# A nanobody against a DUF4102 domain-containing protein

A lone histidine, in a loop near the target's C-terminus, marked one side of the binding site. The rest comprised a short strand, a second loop and a helix bearing both charged and hydrophobic side chains. The target was a DUF4102 domain-containing protein from Pseudomonadota, and the binder was a nanobody (VHH). All structures and binding effects here were computed, not measured.

Target sequence: MPLKDVEIKAAKPGAKPLRMFDGGGMYLEVMPDEAKYWRLKYRYAGKEKRLAFGVYPEVSLKAARELRDKARELLRQGVDPGEHRKTVKTA

Starting nanobody: EVQLVESGGGLVQPGRSLTLSCAASGFISALFRMGWYRQAPGKQRELVAAIIASSTRYADSVKGRFTISRDNAKNSIYLQMNSLRPEDTALYYCAASHIGRPDEAYWGQGTQVTVSS

Numbering ran sequentially along each chain, with no antibody scheme. Each trial mutated the incumbent, the best design up to that point.

## CDR2 and its neighbours along the helix and strand

Trial 1. Predicted effect on affinity, S55M: essentially none. The CDR2 serine had only grazed target S60, A63 and E66, whereas methionine rested against S60 and A63. The extra packing apparently counted for little, and the starting design remained the incumbent.

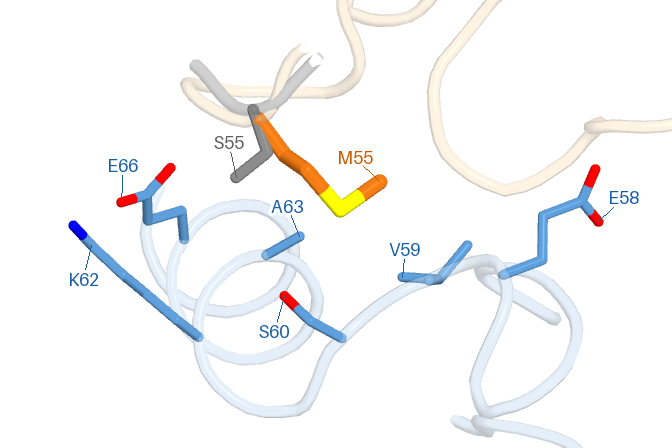
S55M near target S60, A63 and E66, with the old side chain in gray, the new one in orange and target residues in blue. Here and below, any dashes link polar atoms that lie close in one sampled model; the text follows the consensus of the predictions, so the two can differ.

Trial 2. In terms of predicted binding, F32L/S54F/R101G was a step backward. In the incumbent, F32 in CDR1 lay against target L67 and K70, S54 in CDR2 hydrogen-bonded to target E66, and R101 in CDR3 hydrogen-bonded to target G82 and H84. The variant could not be placed reliably. Lost polar contacts may have contributed, but no mutation was isolated.

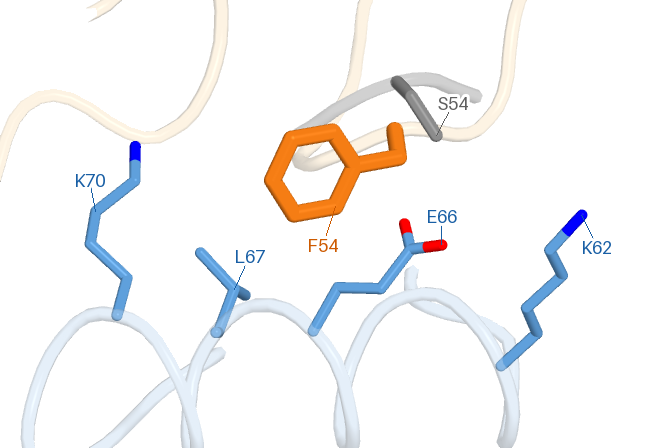
S54F with target K62, E66, L67 and K70.

Trial 3. F32P/H98F/I99V was worth a look, because it impaired modelled binding. Besides F32, it changed two CDR3 residues: H98, which touched target H84, and I99, which sat among target F53, L67, K70 and A71. No dependable pose emerged. Proline restricts the backbone and valine fills less space than isoleucine, so several causes were plausible.

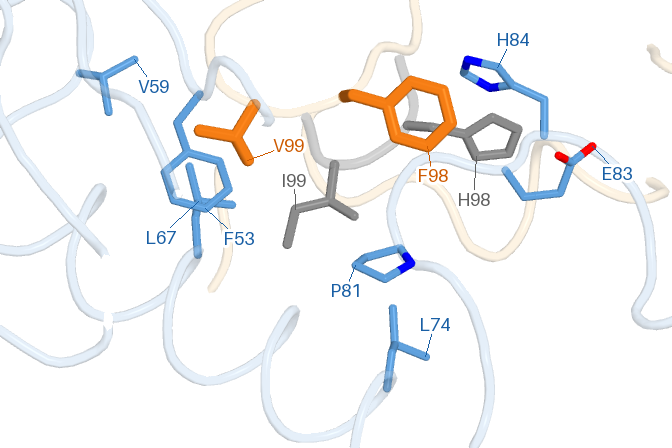
I99V and H98F laid onto the incumbent's pose, with target F53, L67 and H84.

Trial 4. Predicted effect on affinity, F27N/F32E/S54W: detrimental. CDR1 gave up the rings that had met target H84, L67 and K70, while a bulky indole replaced the hydroxyl bonded to target E66. With the binding mode unresolved, these effects could not be separated.

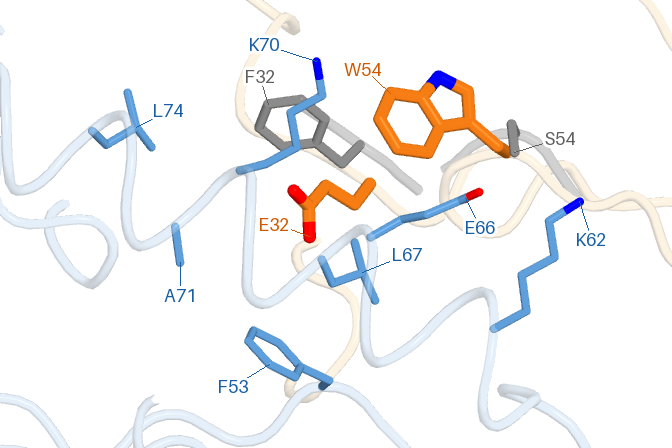
S54W and F32E laid onto the incumbent's pose, with target E66, L67 and K70.

Trial 5. In terms of computed binding, G100F fell behind the incumbent. This CDR3 glycine had formed a backbone-to-backbone hydrogen bond with A52 in the target's strand. The variant had no trustworthy pose, perhaps because so close an approach left no room for a ring, or because the loop needed glycine's flexibility.

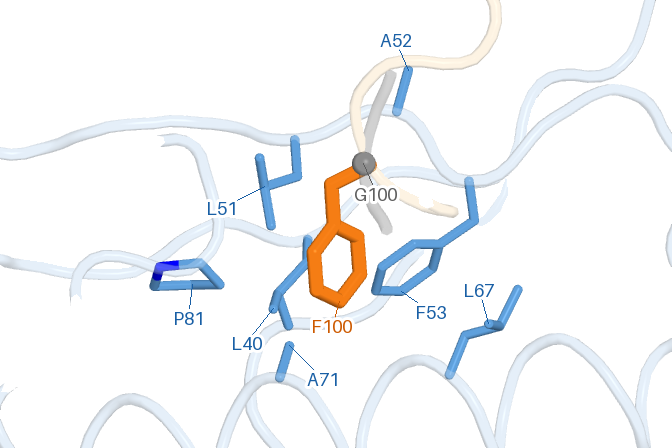
G100F laid onto the incumbent's pose, with target L51, A52 and F53.

Trial 6. F32D merited a look, because it left predicted binding about where it was. Aspartate kept phenylalanine's contacts with target L67 and K70 and added a salt bridge to that lysine, while binder S54 gained a hydrogen bond to target K62. The polar gains may only have offset the lost hydrophobic surface, and the mutation was not kept.

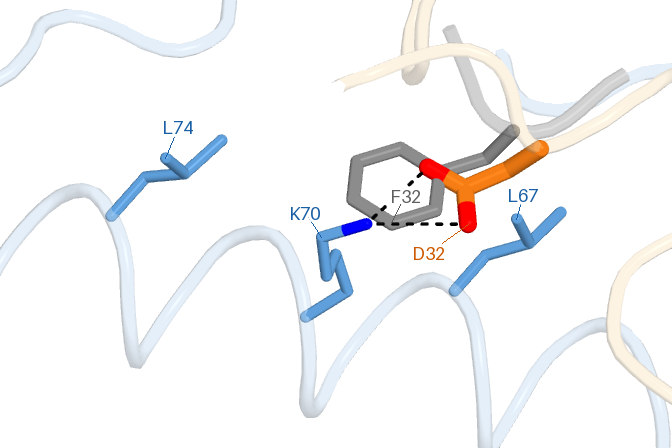
F32D with target L67, K70 and L74.

Trial 7. Expected effect on affinity, S54A: detrimental. Serine had held target E66 through both backbone and side-chain hydrogen bonds, and the alanine variant could not be positioned with confidence. Since only the hydroxyl was removed, its bond to the carboxylate probably helped anchor CDR2.

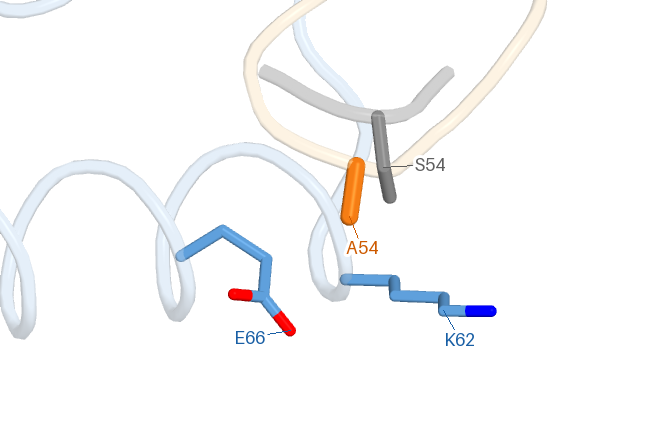
S54A with target K62 and E66.

## CDR1 and the edges of the site

Trial 8. In terms of predicted binding, I28T was an improvement over the incumbent. Neither residue made a lasting target contact from this CDR1 position, but the pose shifted. Binder A30 now met target K70, and binder L31 settled against target L74 and P81. The benefit therefore seemed indirect, arising from new packing by neighbours. T28 was carried forward.

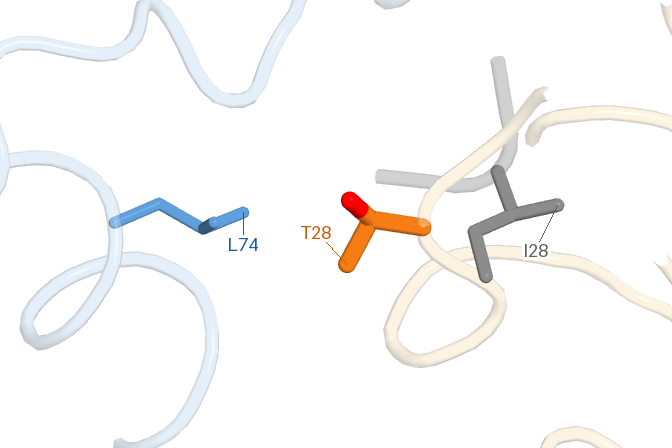
I28T near target L74, with the old binder laid onto the new pose.

Trial 9. I52L/S54Q/H98V was worth a look, because it severely impaired modelled binding. In the shifted pose, binder I52 touched target V59 and L67, and binder S54 still held target E66. Binder H98 hydrogen-bonded to the target's P81 backbone and lay against G82 and H84. The variant yielded no reliable complex. Losing the serine again was one likely cause, though the other mutations could have contributed.

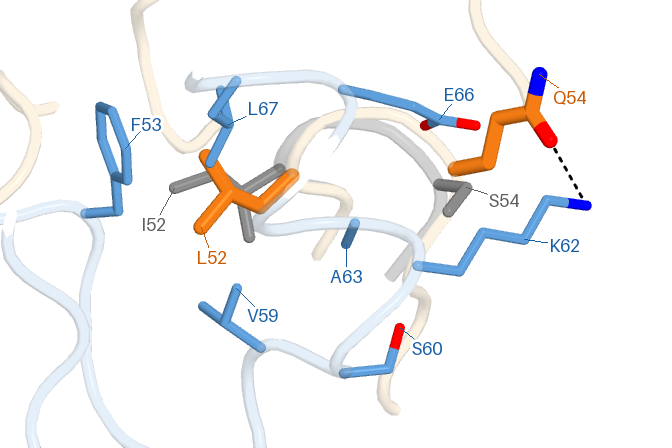
I52L and S54Q with target V59, E66 and L67.

Trial 10. Predicted effect on affinity, F32S/R33Y/R57H: strongly detrimental. Binder F32 had by now moved against target H84, and both R33 in CDR1 and R57 in CDR2 formed salt bridges with target E58. No pose could be trusted afterwards. Removing both arginines plausibly left that glutamate without a charged partner, on top of the loss of the ring.

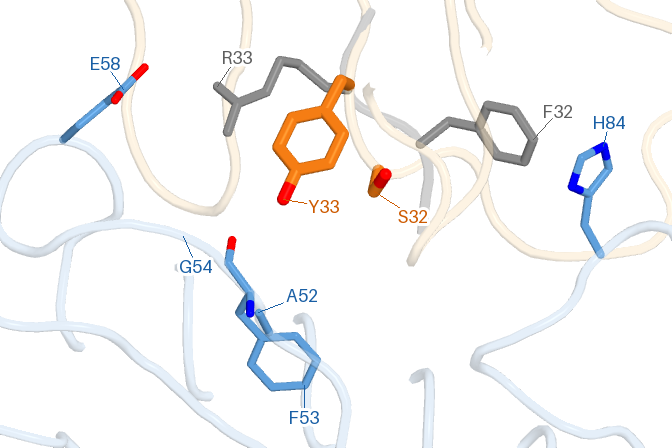
R33Y and F32S laid onto the incumbent's pose, with target E58 and H84.

Trial 11. In terms of computed binding, R101F was a long step backward. This CDR3 arginine no longer had a persistent target contact, and the variant could not be placed, so the contacts did not explain the result.

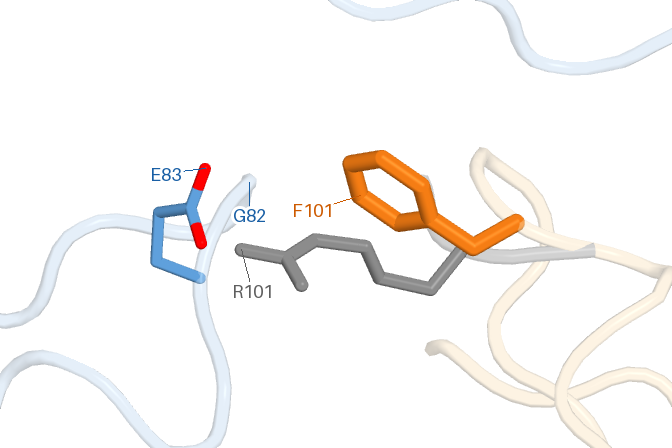
R101F laid onto the incumbent's pose, with target G82 and E83.

Trial 12. S55D/R101K deserved a look, because it improved predicted binding. Binder S55 had hydrogen-bonded to the backbone of target E58 and S60 and to the S60 side chain. Aspartate, a good acceptor, kept the S60 bonds, dropped the one to E58 and packed against target A63. The lysine only brushed target G82 and H84. Elsewhere, binder H98 reached target L51, while binder I52 left target L67. Both mutations were kept, with the credit unresolved.

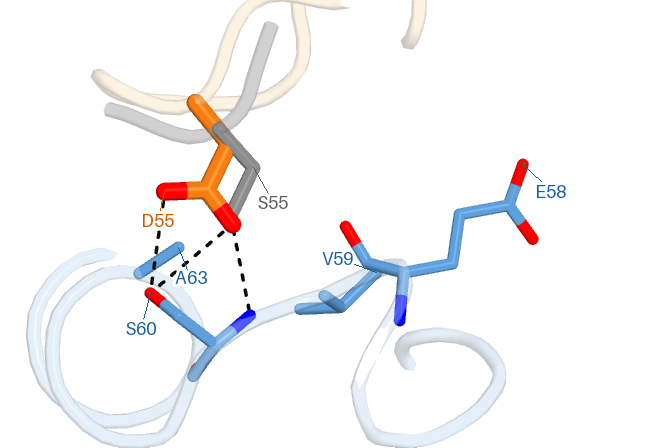
S55D with target E58, V59, S60 and A63.

Trial 13. Expected effect on affinity, R33Y/I99E/Y106R: strongly detrimental. In this incumbent, R33 only skimmed target F53 and G54, I99 packed against target F53 and L67, and Y106 in CDR3 both touched and hydrogen-bonded to target H84. The variant's binding mode was undetermined. A carboxylate facing the hydrophobic patch was a reasonable suspect, as was the missing Y106 ring.

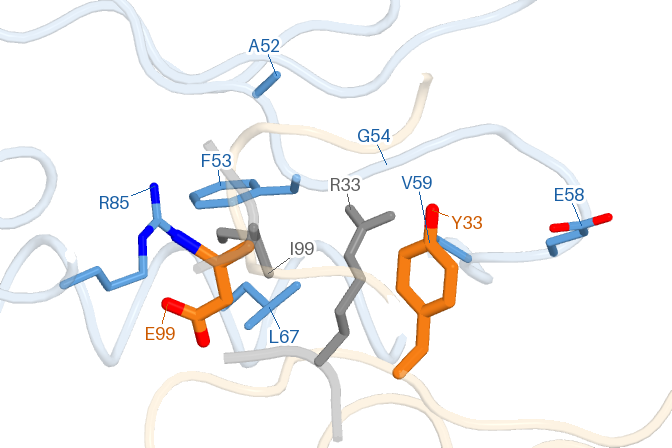
I99E and R33Y with target F53, G54, E58 and L67.

## The histidine loop and the helix face

Trial 14. In terms of predicted binding, F27V/S29F/H98F was an advance on the incumbent. In CDR1, V27 stayed as loosely associated with target H84 and K86 as F27 had been, and position 29 remained out of steady contact. F98 kept histidine's packing against target L51, G82 and H84 but lost its bond to the P81 backbone. Binder T28 gained a backbone-to-backbone hydrogen bond with target H84, and binder R33 regained its salt bridge to target E58, although binder D55 let go of the target's S60 backbone. All three mutations were carried forward, and none could be credited alone.

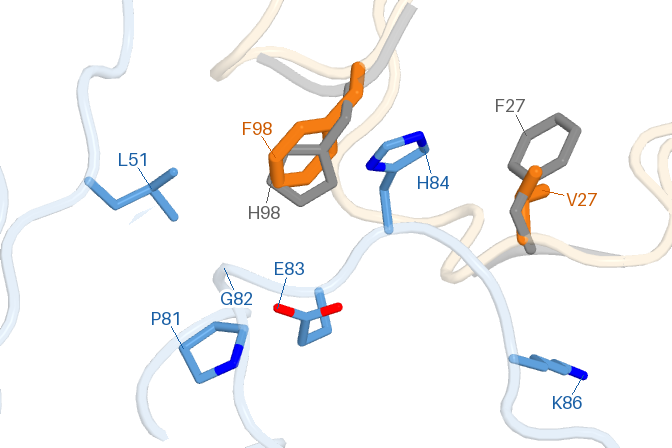
H98F and F27V with target L51, G82, H84 and K86.

Trial 15. S54K was worth a look, because it weakened modelled binding. Lysine lay against target E66 and formed a salt bridge with it, but serine's backbone and side-chain hydrogen bonds disappeared. Charge pairing through a long, flexible side chain seemed a poor substitute for that short-range fit.

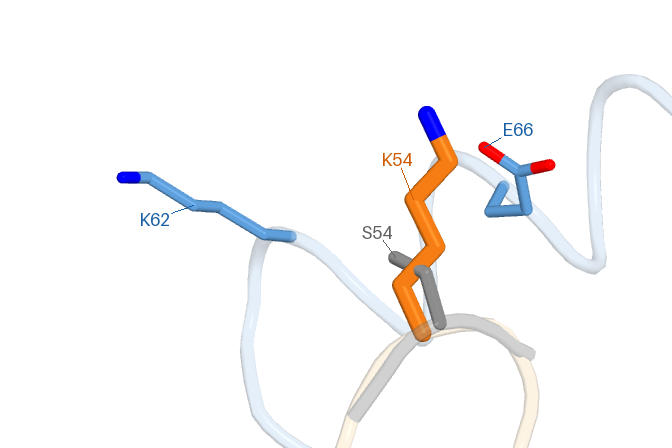
S54K with target K62 and E66.

Trial 16. Predicted effect on affinity, F98L: strongly detrimental. Phenylalanine had spanned target L51, G82 and H84, whereas leucine touched E83 and H84. Binder T28 lost its backbone bond to target H84, and binder K101 lost its packing there. Gains elsewhere, including a backbone bond from binder G100 to target A52, did not compensate. The ring probably helped by reaching the target's strand and loop at once.

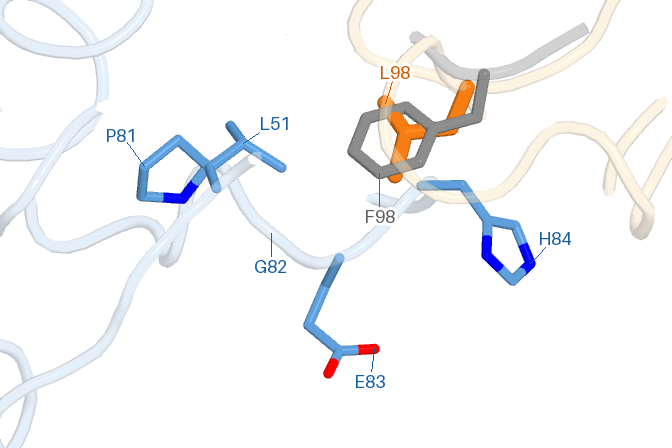
F98L with target L51, G82, E83 and H84.

Trial 17. In terms of computed binding, T28Q was neither a gain nor a loss. Glutamine preserved the backbone bond to target H84 and added packing against H84 and K86, while binder D55 recovered its bond to the target's S60 backbone. The main chain at position 28 may have mattered more than extra side-chain contact. The incumbent kept T28.

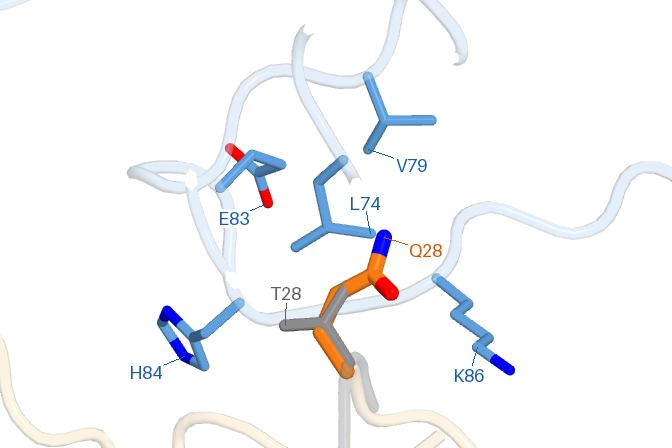
T28Q with target L74, H84 and K86.

Trial 18. E104N merited a look, because it hardly moved predicted binding. The CDR3 glutamate had only grazed target H84, and asparagine made no consistent contact, as might be expected at a peripheral position. Added contacts from binder D55 to target S60 and from binder Y106 to target H84 brought no clear benefit, so E104 stayed.

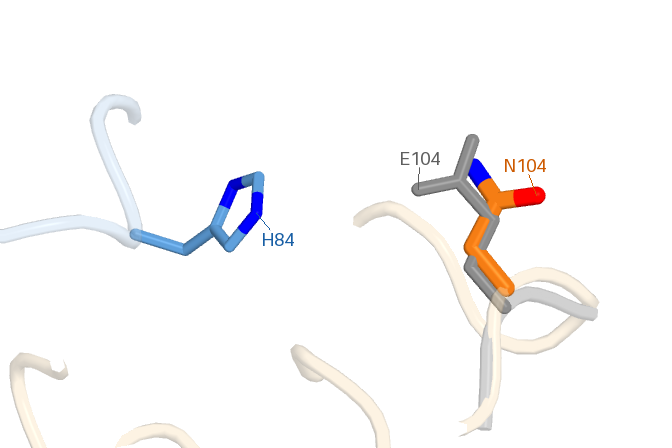
E104N with target H84.

Trial 19. Expected effect on affinity, V27T/I99F: strongly detrimental. Threonine engaged target H84 more closely than valine had, packing against it and bonding to its backbone, and F99 met target F53 and L67 as isoleucine had. However, binder T28 lost its backbone bond to target H84, and binder D55 came away from target A63. The larger ring may have displaced the binder, or T27 may have rearranged CDR1.

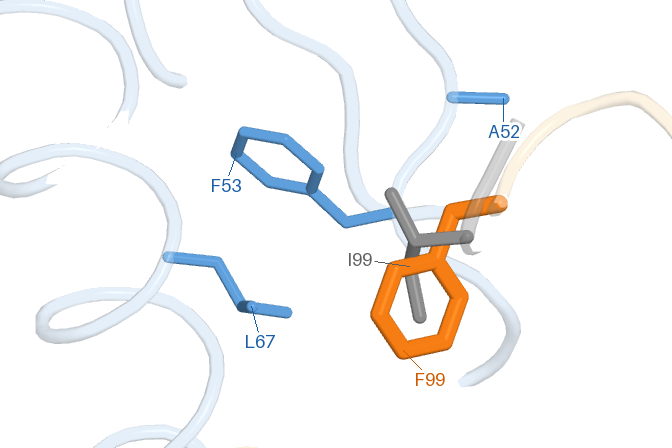
I99F with target A52, F53 and L67.

## The interface as a whole

The best design was the incumbent from trial 14, carrying F27V/I28T/S29F/S55D/H98F/R101K. It was predicted to bind far better than the start, with moderate confidence in its modelled interface.

Final nanobody: EVQLVESGGGLVQPGRSLTLSCAASGVTFALFRMGWYRQAPGKQRELVAAIIASDTRYADSVKGRFTISRDNAKNSIYLQMNSLRPEDTALYYCAASFIGKPDEAYWGQGTQVTVSS

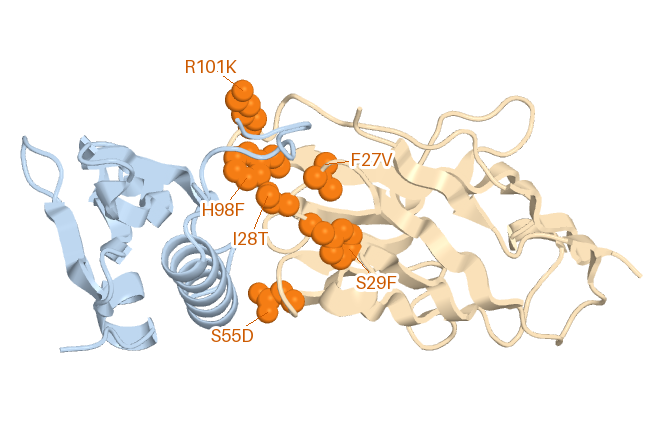
The final complex, with the target in pale blue, the binder in pale orange and side chains that differ from the start as orange spheres.

At the target's histidine loop, the predictions favored backbone pairing, from binder G26 and T28 to target K86 and H84, with binder F32, F98, K101 and Y106 gathered around the histidine. Position 28 accepted threonine or glutamine, and position 98 did much better with phenylalanine than with leucine.

On the helix and strand, they favored aliphatic packing, with binder L31 against target L67, A71 and L74, and binder I99 against target F53 and L67. Polar contacts bordered this patch: binder S54 to target E66, binder D55 to target S60, and binder R33 to target E58.

The clearest changes to avoid were replacing binder S54, even with a complementary charge, and placing phenylalanine at 100 or 101. Every variant that replaced binder I99 or R33 was also predicted to bind worse, though always alongside other mutations. Added contacts alone often brought no predicted gain, so the predictions favored preserving the serine's hydrogen bonds and the CDR1 backbone pairing over reaching for more surface.